The binder covers a mostly helical surface of its target, an HTH tetR-type domain-containing protein, where a hydrophobic patch lies among acidic side chains and loops with exposed backbone. It is a 90-residue minibinder that meets this surface mainly through its first two helices.

Target sequence: MTPDHNPTRRDRDAVARAALALLDEVGLADLSMRRIASRLDVQPSALYWHYSSKQALLAELADRITTGIASGDTAVLPLARSIRDALFTYRDGAELVLSTYALGLGSAHAQTALEAALRRSGASDASGRAAALLHFVLGHATLVQQRMHADSHGVVQNVDEHDATAGFDRIFDLGVSALAGALVSGGPTPPRGRA

Starting binder: GDDDDRRGGGRDSERERRRRRWERLEQILIVDAIRRQVEYYEAMAPRALTDSDRDQVENMLRRAKRLDPGDPRVRRLIRQTERLLRRIAA

The predicted pose of the binder on its target:
């Protein structure tokens, strides 16, 4: 018999870290409980002790992917960029987070942070607008990653790779700014109708 | 499969050209994303960083090391990320 310290928290963390590393190696489609168990040199049953299903594990990964975003007093656009960038640093990260969000299982940190930033900016319906922004961020990031995989519609002989990524950035900033700037509240509304 | 496309002796299919373009686009995207995240974490007070933030920076380094080392921006990014990780660990 071997006395254990508090193994549950450490083992859950170890599983999640191994799964994230494996995600980068094989992609979401090839990420499986068996491969994760093999990576950790344990039986698959050991993983199910900590995560009741693959979906529960993926939801934890989604939370970890988006936990590295800005917190505190970060403004909406830099925060949205931080979420997007976190998704891009994991292979298939946007698809993973989108799929768990669609099931209502993850991304609470990102949505809560967006809502707080919107409230600080004086937006009405900050909860609804945070959801709209998160939908846009996830959809944009997923579309970018999938178009790269699907060998895009943009077979354009005169466009280099740097121009393409600048285009993605421009579209992203436009969409976030439009959604964040659609409501101005708190103080006097700036005039929009100057000639 | 259709193997009628003979454009030369080498890897000359249009599929291969699209794959290479995709790989270059992906590398630029990942390099830019990691660079912005390094700048973000560098601006944070070290005590404000969580264990999950450390895991993120470790993943960023792991990801950068799998990119093409012939790109000097990748080499620079690896050094920046290693410095950041050492600051977080201290």
């Amino acid at each position: 018999m071997t006395p254990d310290h508090n193994p549950t928290r450490r083992d859950r963390d170890a599983v999640a870290r191994a799964a994230l590393a494996l995600l980068d190696e094989v992609g979401l489609a090839d990420l499986s409980m068996r491969r994760i168990a093999s990576r950790l040199d344990v039986q698959p049953s050991a993983l199910y002790w900590h995560y009741s299903s693959k979906q529960a594990l993926l939801a934890e990964l989604a939370d970890r992917i988006t936990t590295g975003i800005a917190s505190g007093d970060t403004a909406v656009l830099p925060l949205a960029r931080s979420i997007r960038d976190a998704l891009f640093t994991y292979r298939d990260g946007a698809e993973l987070v989108l799929s768990t969000y669609a099931l209502g299982l993850g991304s609470a940190h990102a949505q809560t942070a967006l809502e707080a930033a919107l409230r600080r900016s004086g937006a009405s319906d900050a909860s609804g607008r945070a959801a709209a922004l998160l939908h846009f961020v996830l959809g944009h990031a997923t579309l970018v990653q999938q178009r790269m995989h699907a060998d895009s519609h943009g077979v354009v002989q005169n466009v280099d790779e740097h121009d393409a990524t600048a285009g993605f950035d421009r579209i992203f900033d436009l969409g976030v700014s439009a959604l964040a700037g659609a409501l101005v509240s708190g103080g006097p509304t700036p005039p929009r109708g100057r000639a | 499969g259709d193997d009628d496309d003979r454009r030369g002796g080498g890897r000359d299919s249009e599929r291969e050209r699209r794959r290479r373009r995709w790989e270059r686009l992906e590398q630029i995207l990942i390099v830019d994303a990691i660079r912005r995240q390094v700048e973000y974490y560098e601006a944070m007070a070290p005590r404000a960083l969580t264990d999950s933030d450390r895991d993120q920076v470790e993943n960023m380094l792991r990801r950068a090391k799998r990119l093409d080392p012939g790109d000097p921006r990748v080499r620079r990014l690896i050094r920046q990320t290693e410095r950041l990780l050492r600051r977080i660990a201290a």

All structures and effects on binding described here are computed, and none is measured in the laboratory. Each mutant is made from the best design so far, called the incumbent, and is compared with it.

Q: Binder Q37, in helix 1, rests against target D85. Is Q37Y worth making?

A: Probably not; binding is predicted to fall. The mutant cannot be placed reliably on the target, so its contacts are unknown. A rigid aromatic ring may fit poorly where a flexible amide lies beside an acid. The starting design remains the incumbent.

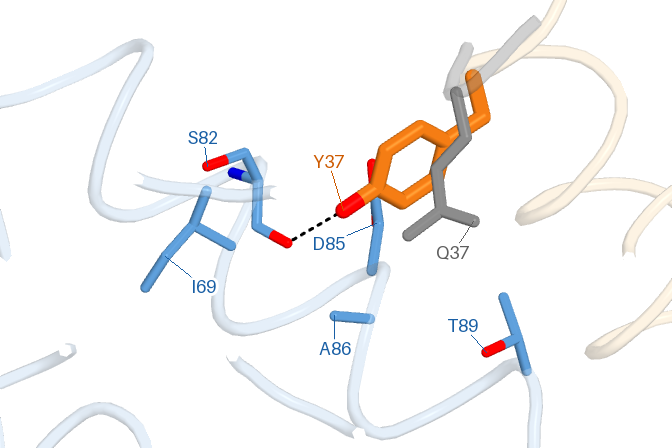
Q37Y, with the old side chain in gray, the new one in orange, and target I69, S82, D85, A86 and T89 in blue. Only one of the repeated predictions is pictured each time, with dashes for its possible hydrogen bonds; some don't hold up in repeat predictions, and the text doesn't count them.

Q: Binder L29, in helix 1, nestles against target F88, V144 and M148. Would L29H be preferred over the incumbent?

A: No, the incumbent is predicted to bind better. No dependable complex emerges for the mutant. All three of leucine's partners are hydrophobic, so the likely cost is burying a polar ring with little to hydrogen-bond to.

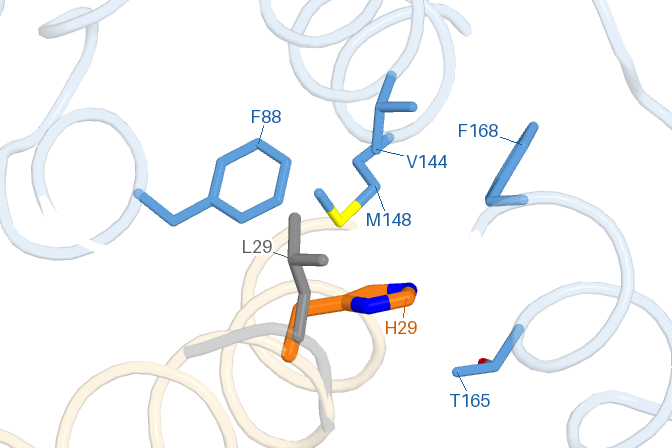
L29H among target F88, V144, M148, T165 and F168.

Q: In helix 1, binder R21 grazes target D151, S152 and E161, while binder Y40 lies on target A70 and hydrogen-bonds to the S71 backbone. How would R21F+Y40R change the interaction?

A: It is predicted to strengthen it greatly, and this mutant becomes the incumbent. F21 settles against target V155, D160 and E161. R40 hydrogen-bonds to the backbone of target G68 and lies along I69 and A70. Binder L25 and E26 gain packing, while L29 leaves target F88 and binder Y41 and R73 lose hydrogen bonds. The ring probably covers its loop better, and arginine suits exposed backbone carbonyls, but neither edit can be credited alone.

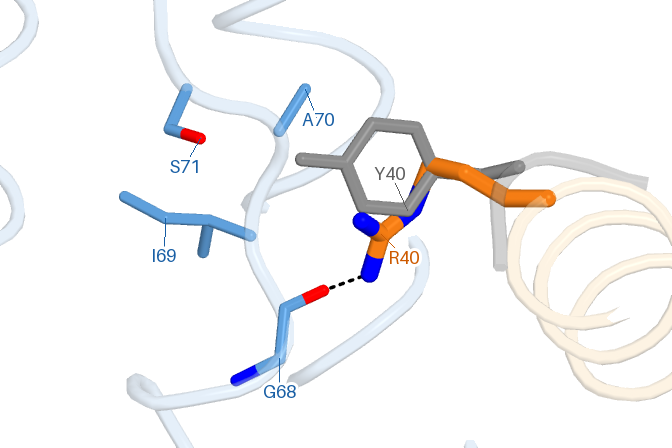
Y40R beside target G68, I69, A70 and S71.

Q: Binder R36, in helix 1, forms a salt bridge with target D85 but sits near the like charge of target R84. Is R36L worthwhile?

A: Probably not; weaker binding is predicted. Leucine only brushes D85, and binder L29 and N59 lose their contacts with target F168 and T89, respectively. The salt bridge seems to be worth more than relief from the neighboring positive charge, and R36 stays.

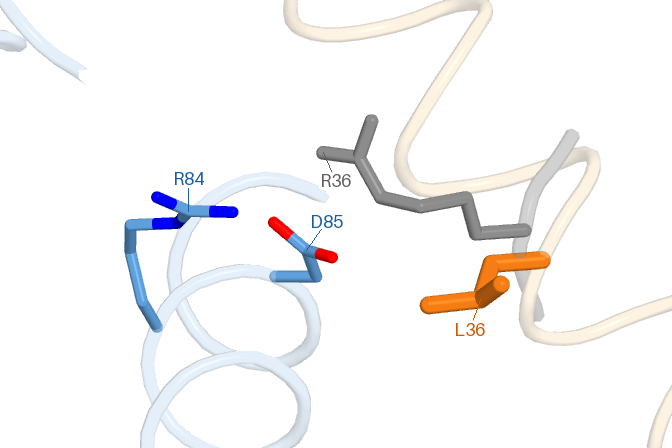
R36L next to target R84 and D85.

Q: Binder N59, in helix 2, hydrogen-bonds to the backbone of target T89 and touches Y90. Would N59H be favored over the incumbent?

A: Yes, it is predicted to bind better, and the edit is carried forward. Histidine keeps both contacts and adds a hydrogen bond to target D24. Either that bond or the ring's fuller fit between D24 and Y90 could account for the gain.

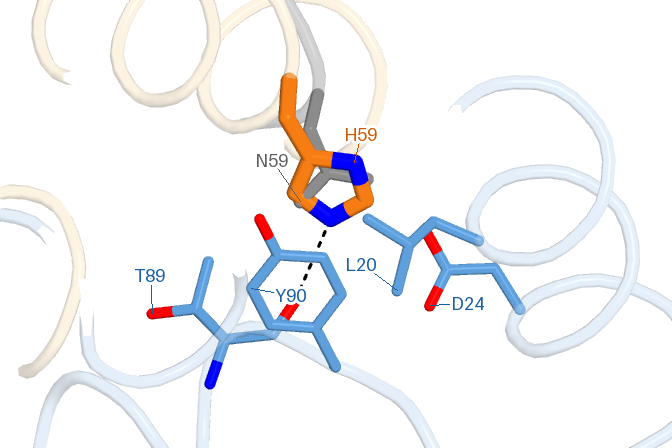
N59H with target L20, D24, T89 and Y90.

Q: In helix 1, binder F21 now lies against target V159, D160 and E161, and binder R24 touches E161 and forms a salt bridge with it. How would F21H+R24L affect the interaction?

A: It is expected to change little, so the incumbent stays. H21 touches and hydrogen-bonds to E161 but covers less of the loop. L24 keeps contact with E161 without the salt bridge, and binder L25 loses target A164. The new bond may offset these losses, though the two edits cannot be judged separately.

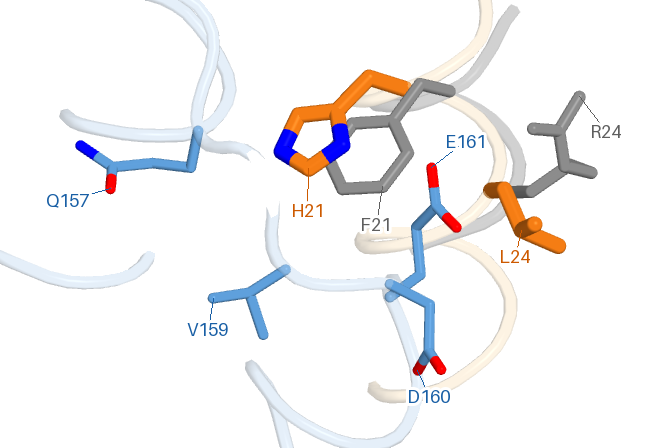
F21H+R24L near target Q157, V159, D160 and E161.

Q: In helix 2, binder M60 skims target T89, and binder R66 only just reaches target D24 and E25. Is M60T+R66Y worth it?

A: Probably not; binding is predicted to drop, and neither edit is kept. T60 makes no lasting contact with the target, and Y66 merely grazes E25. Losing a positive charge near two acids may matter, as may threonine's poor fit to a helix, but such faint contacts do not explain the result.

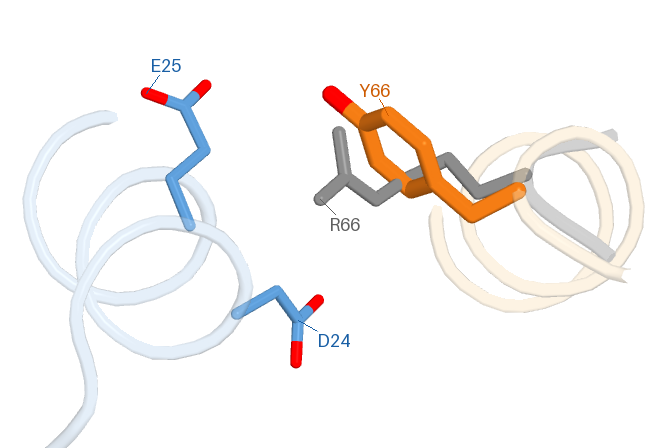
R66Y beside target D24 and E25.

Q: In helix 1, binder E26 leans on target M148 and binder A33 on target D85. Would E26Y+A33W be preferred for engaging the target?

A: No, the incumbent is predicted to bind far better. The mutant has no trustworthy placement on the target. Tryptophan may be too large for a spot where alanine already makes contact, although E26Y could also be responsible.

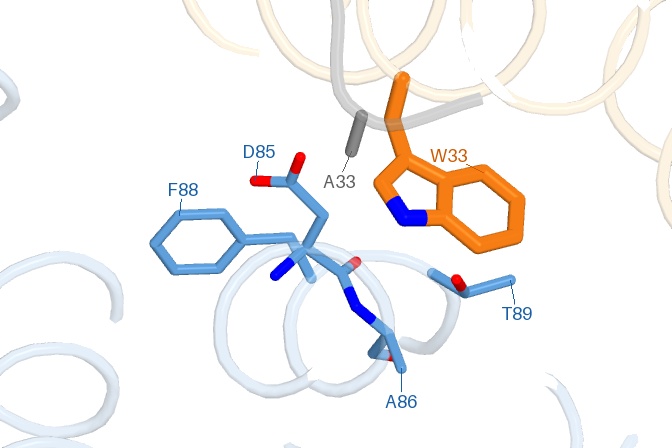
A33W with target D85, A86, F88 and T89.

Q: Binder R40, in helix 1, hydrogen-bonds to the backbone of target G68 and runs along I69 and A70. What would R40E do to the interaction?

A: It is predicted to weaken it, so R40 is retained. Glutamate finds no stable partner, and binder S52 loses its contact with target T67. A likely reason is that glutamate is shorter and cannot donate a hydrogen bond to a backbone carbonyl.

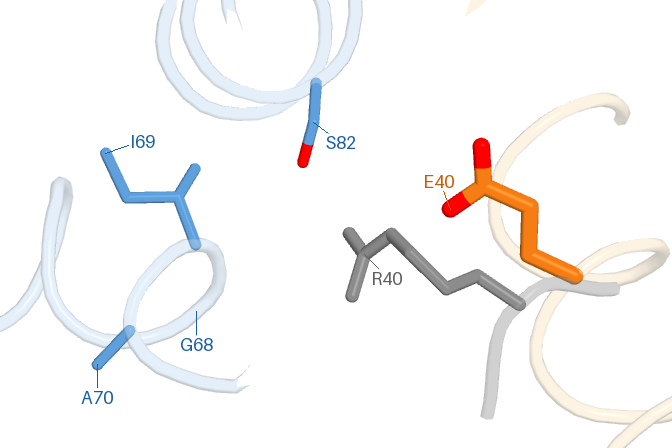
R40E near target G68, I69, A70 and S82.

Q: Binder L25, in helix 1, contacts target M148, E161, A164, T165 and F168. Is L25V worth making?

A: Probably, yes. A gain in binding is predicted, and the mutant becomes the incumbent. Valine touches only E161, but binder W22 now reaches target F168 and binder L29 regains target F88, while binder R40 slips off target I69. The smaller side chain may let its neighbors settle onto the hydrophobic patch, so a residue's own contacts can be a poor guide to its value.

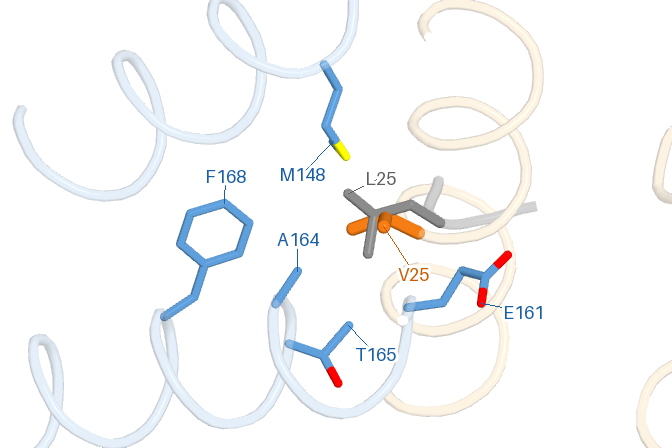
L25V among target M148, E161, A164, T165 and F168.

Q: Binder I28, in helix 1, sits against target E161, H162 and T165. Would I28R be preferred over the incumbent?

A: No; neither is predicted to bind better, and I28 stays. Arginine keeps the same partners and hydrogen-bonds to T165, while binder R18 picks up target V156. Its long stem probably stands in for isoleucine, and the added bond may do little more than replace one to water.

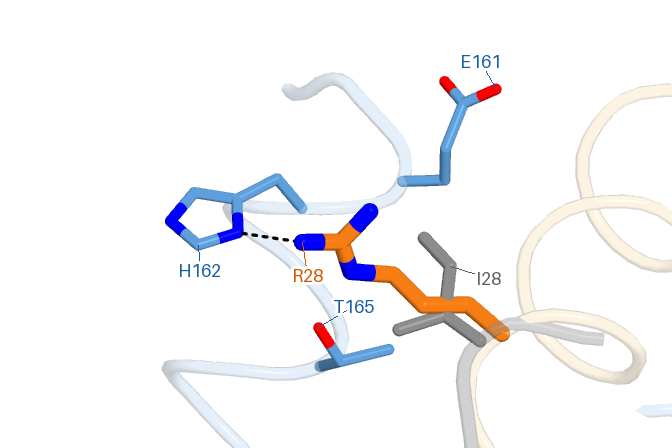
I28R against target E161, H162 and T165.

Q: Binder A33, in helix 1, touches target D85. How would A33R change the interaction?

A: It is predicted to weaken it sharply, so alanine stays. R33 presses on target R84, D85 and F88 and forms salt bridges with D85 and D169, but brings its charge close to that of R84. Binder R36 loses its own bridge to D85, and binder Q56 trades a hydrogen bond with target Y90 for one to the I65 backbone. Crowding and repulsion probably outweigh the new bridges, and a shortage of room would also fit the mutant containing A33W.

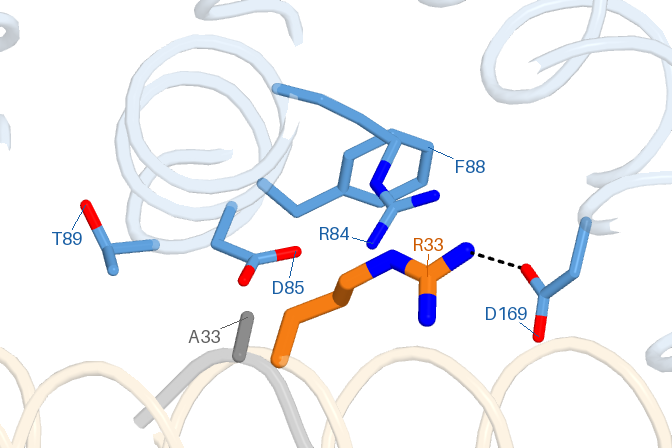
A33R with target R84, D85, F88, T89 and D169.

Q: Binder H59, in helix 2, hydrogen-bonds to target D24 and the T89 backbone and rests on Y90. Is H59F worthwhile?

A: Not for binding; little change is expected, and H59 is kept. Phenylalanine touches the same residues without hydrogen bonds. Binder R63 and R66 gain contacts with D24, the latter a salt bridge, and binder R18 reaches target V156. With both rings faring alike, filling this space may matter more than histidine's bonds.

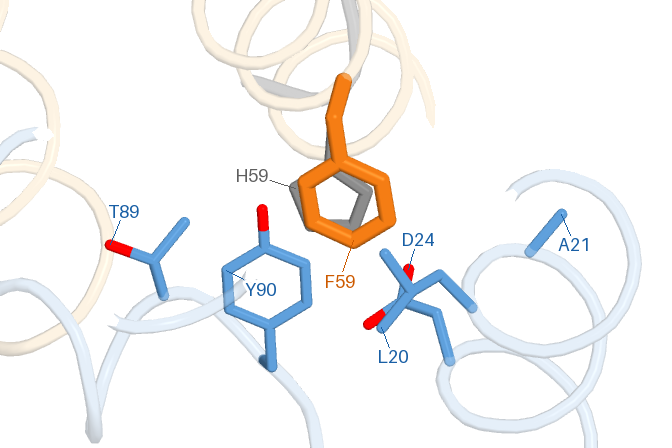
H59F among target L20, A21, D24, T89 and Y90.

Q: In helix 2, binder S52 touches target T67, while binder R54 has no regular partner on the target. Would S52L+R54I be favored over the incumbent?

A: No; predicted binding is about equal, and the incumbent stands. L52 lies against target R64 instead of T67, and I54 stays clear of the interface. One peripheral contact appears to substitute for another.

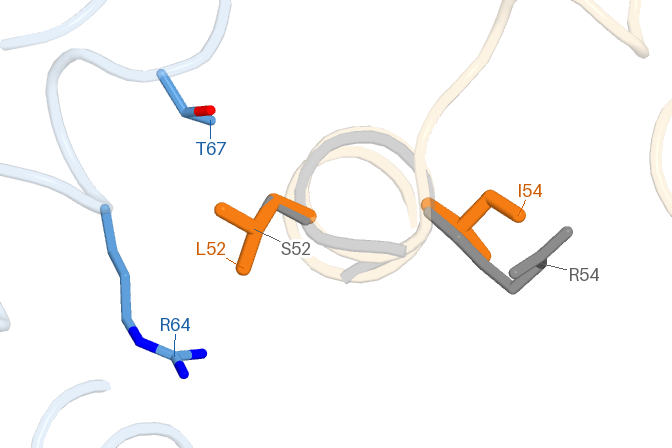
S52L+R54I with target R64 and T67.

Q: Binder R63, in helix 2, forms a salt bridge with target D24 and hydrogen-bonds to the T89 backbone. How would R63D alter the interaction?

A: It is predicted to weaken it severely, and R63 stays. No reliable bound arrangement is found. Aspartate would probably repel D24, and it cannot replace arginine as a hydrogen-bond donor.

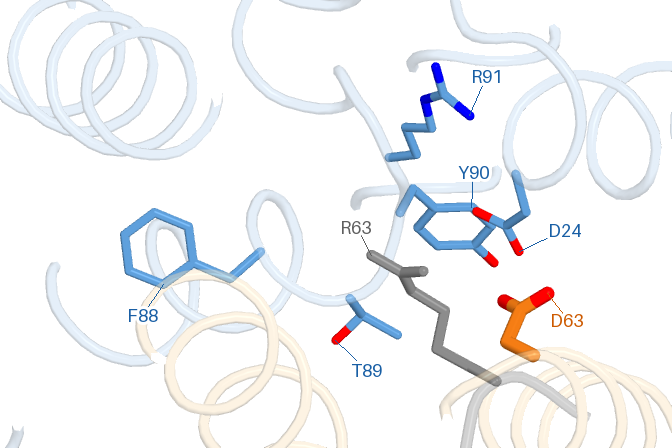
R63D, laid onto the incumbent's pose, with target D24, F88, T89, Y90 and R91.

Q: Binder R18, in helix 1, touches target S152 and hydrogen-bonds to its backbone. Is R18S worth it?

A: Not for binding; no real change is expected, so the edit is not adopted. Serine keeps a hydrogen bond to that backbone but loses the packing, which suggests that arginine's length and charge add little here.

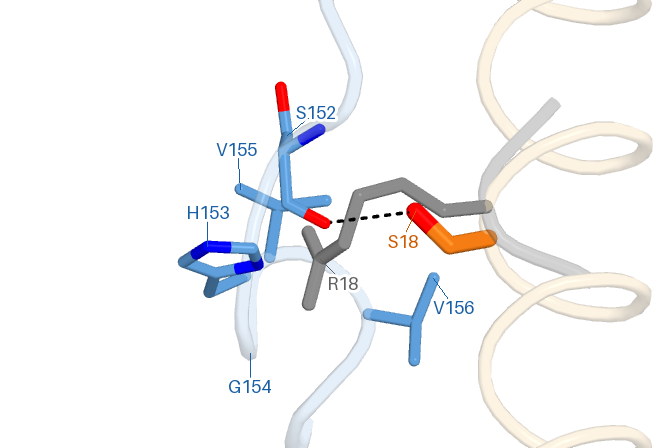
R18S beside target S152, H153, G154, V155 and V156.

The best design overall carries R21F+L25V+Y40R+N59H. It is predicted to bind far better than the start, and its interface is modelled with confidence.

Final binder: GDDDDRRGGGRDSERERRRRFWERVEQILIVDAIRRQVERYEAMAPRALTDSDRDQVEHMLRRAKRLDPGDPRVRRLIRQTERLLRRIAA

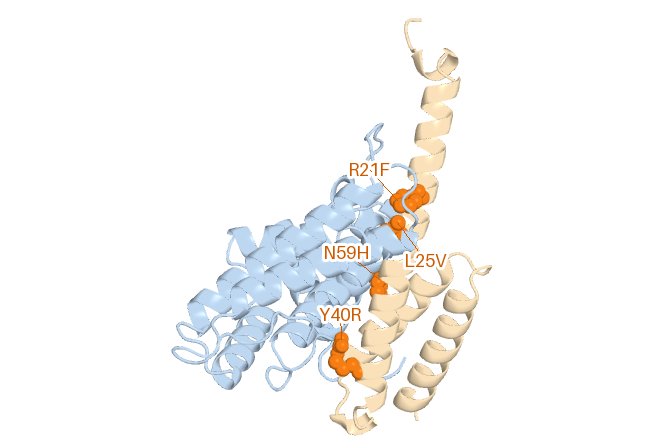
The whole final complex, with the target pale blue, the binder pale orange and the side chains that differ from the start as orange spheres.

Along binder helix 1, the predictions favor hydrophobic side chains over target F88, M148 and F168. Binder L29 and W22 supply them, with the compact valine preferred to leucine at position 25. Beside target D85, they favor a small residue at binder position 33, arginine at 36 for the salt bridge, and glutamine over tyrosine at 37. The loops on either side suit a ring at binder position 21 and a long hydrogen-bond donor, arginine, at 40, although their predicted gain is seen only as a pair.

Along helix 2, the predictions favor a ring at binder position 59, either histidine or phenylalanine, and arginine at 63, both facing target D24 and T89. Binder positions 18, 28, 52 and 54 tolerate the substitutions tried. The predictions argue against a polar ring at 29, bulk at 33, loss of the positive charge at 36, and an acid at 40 or, especially, at 63.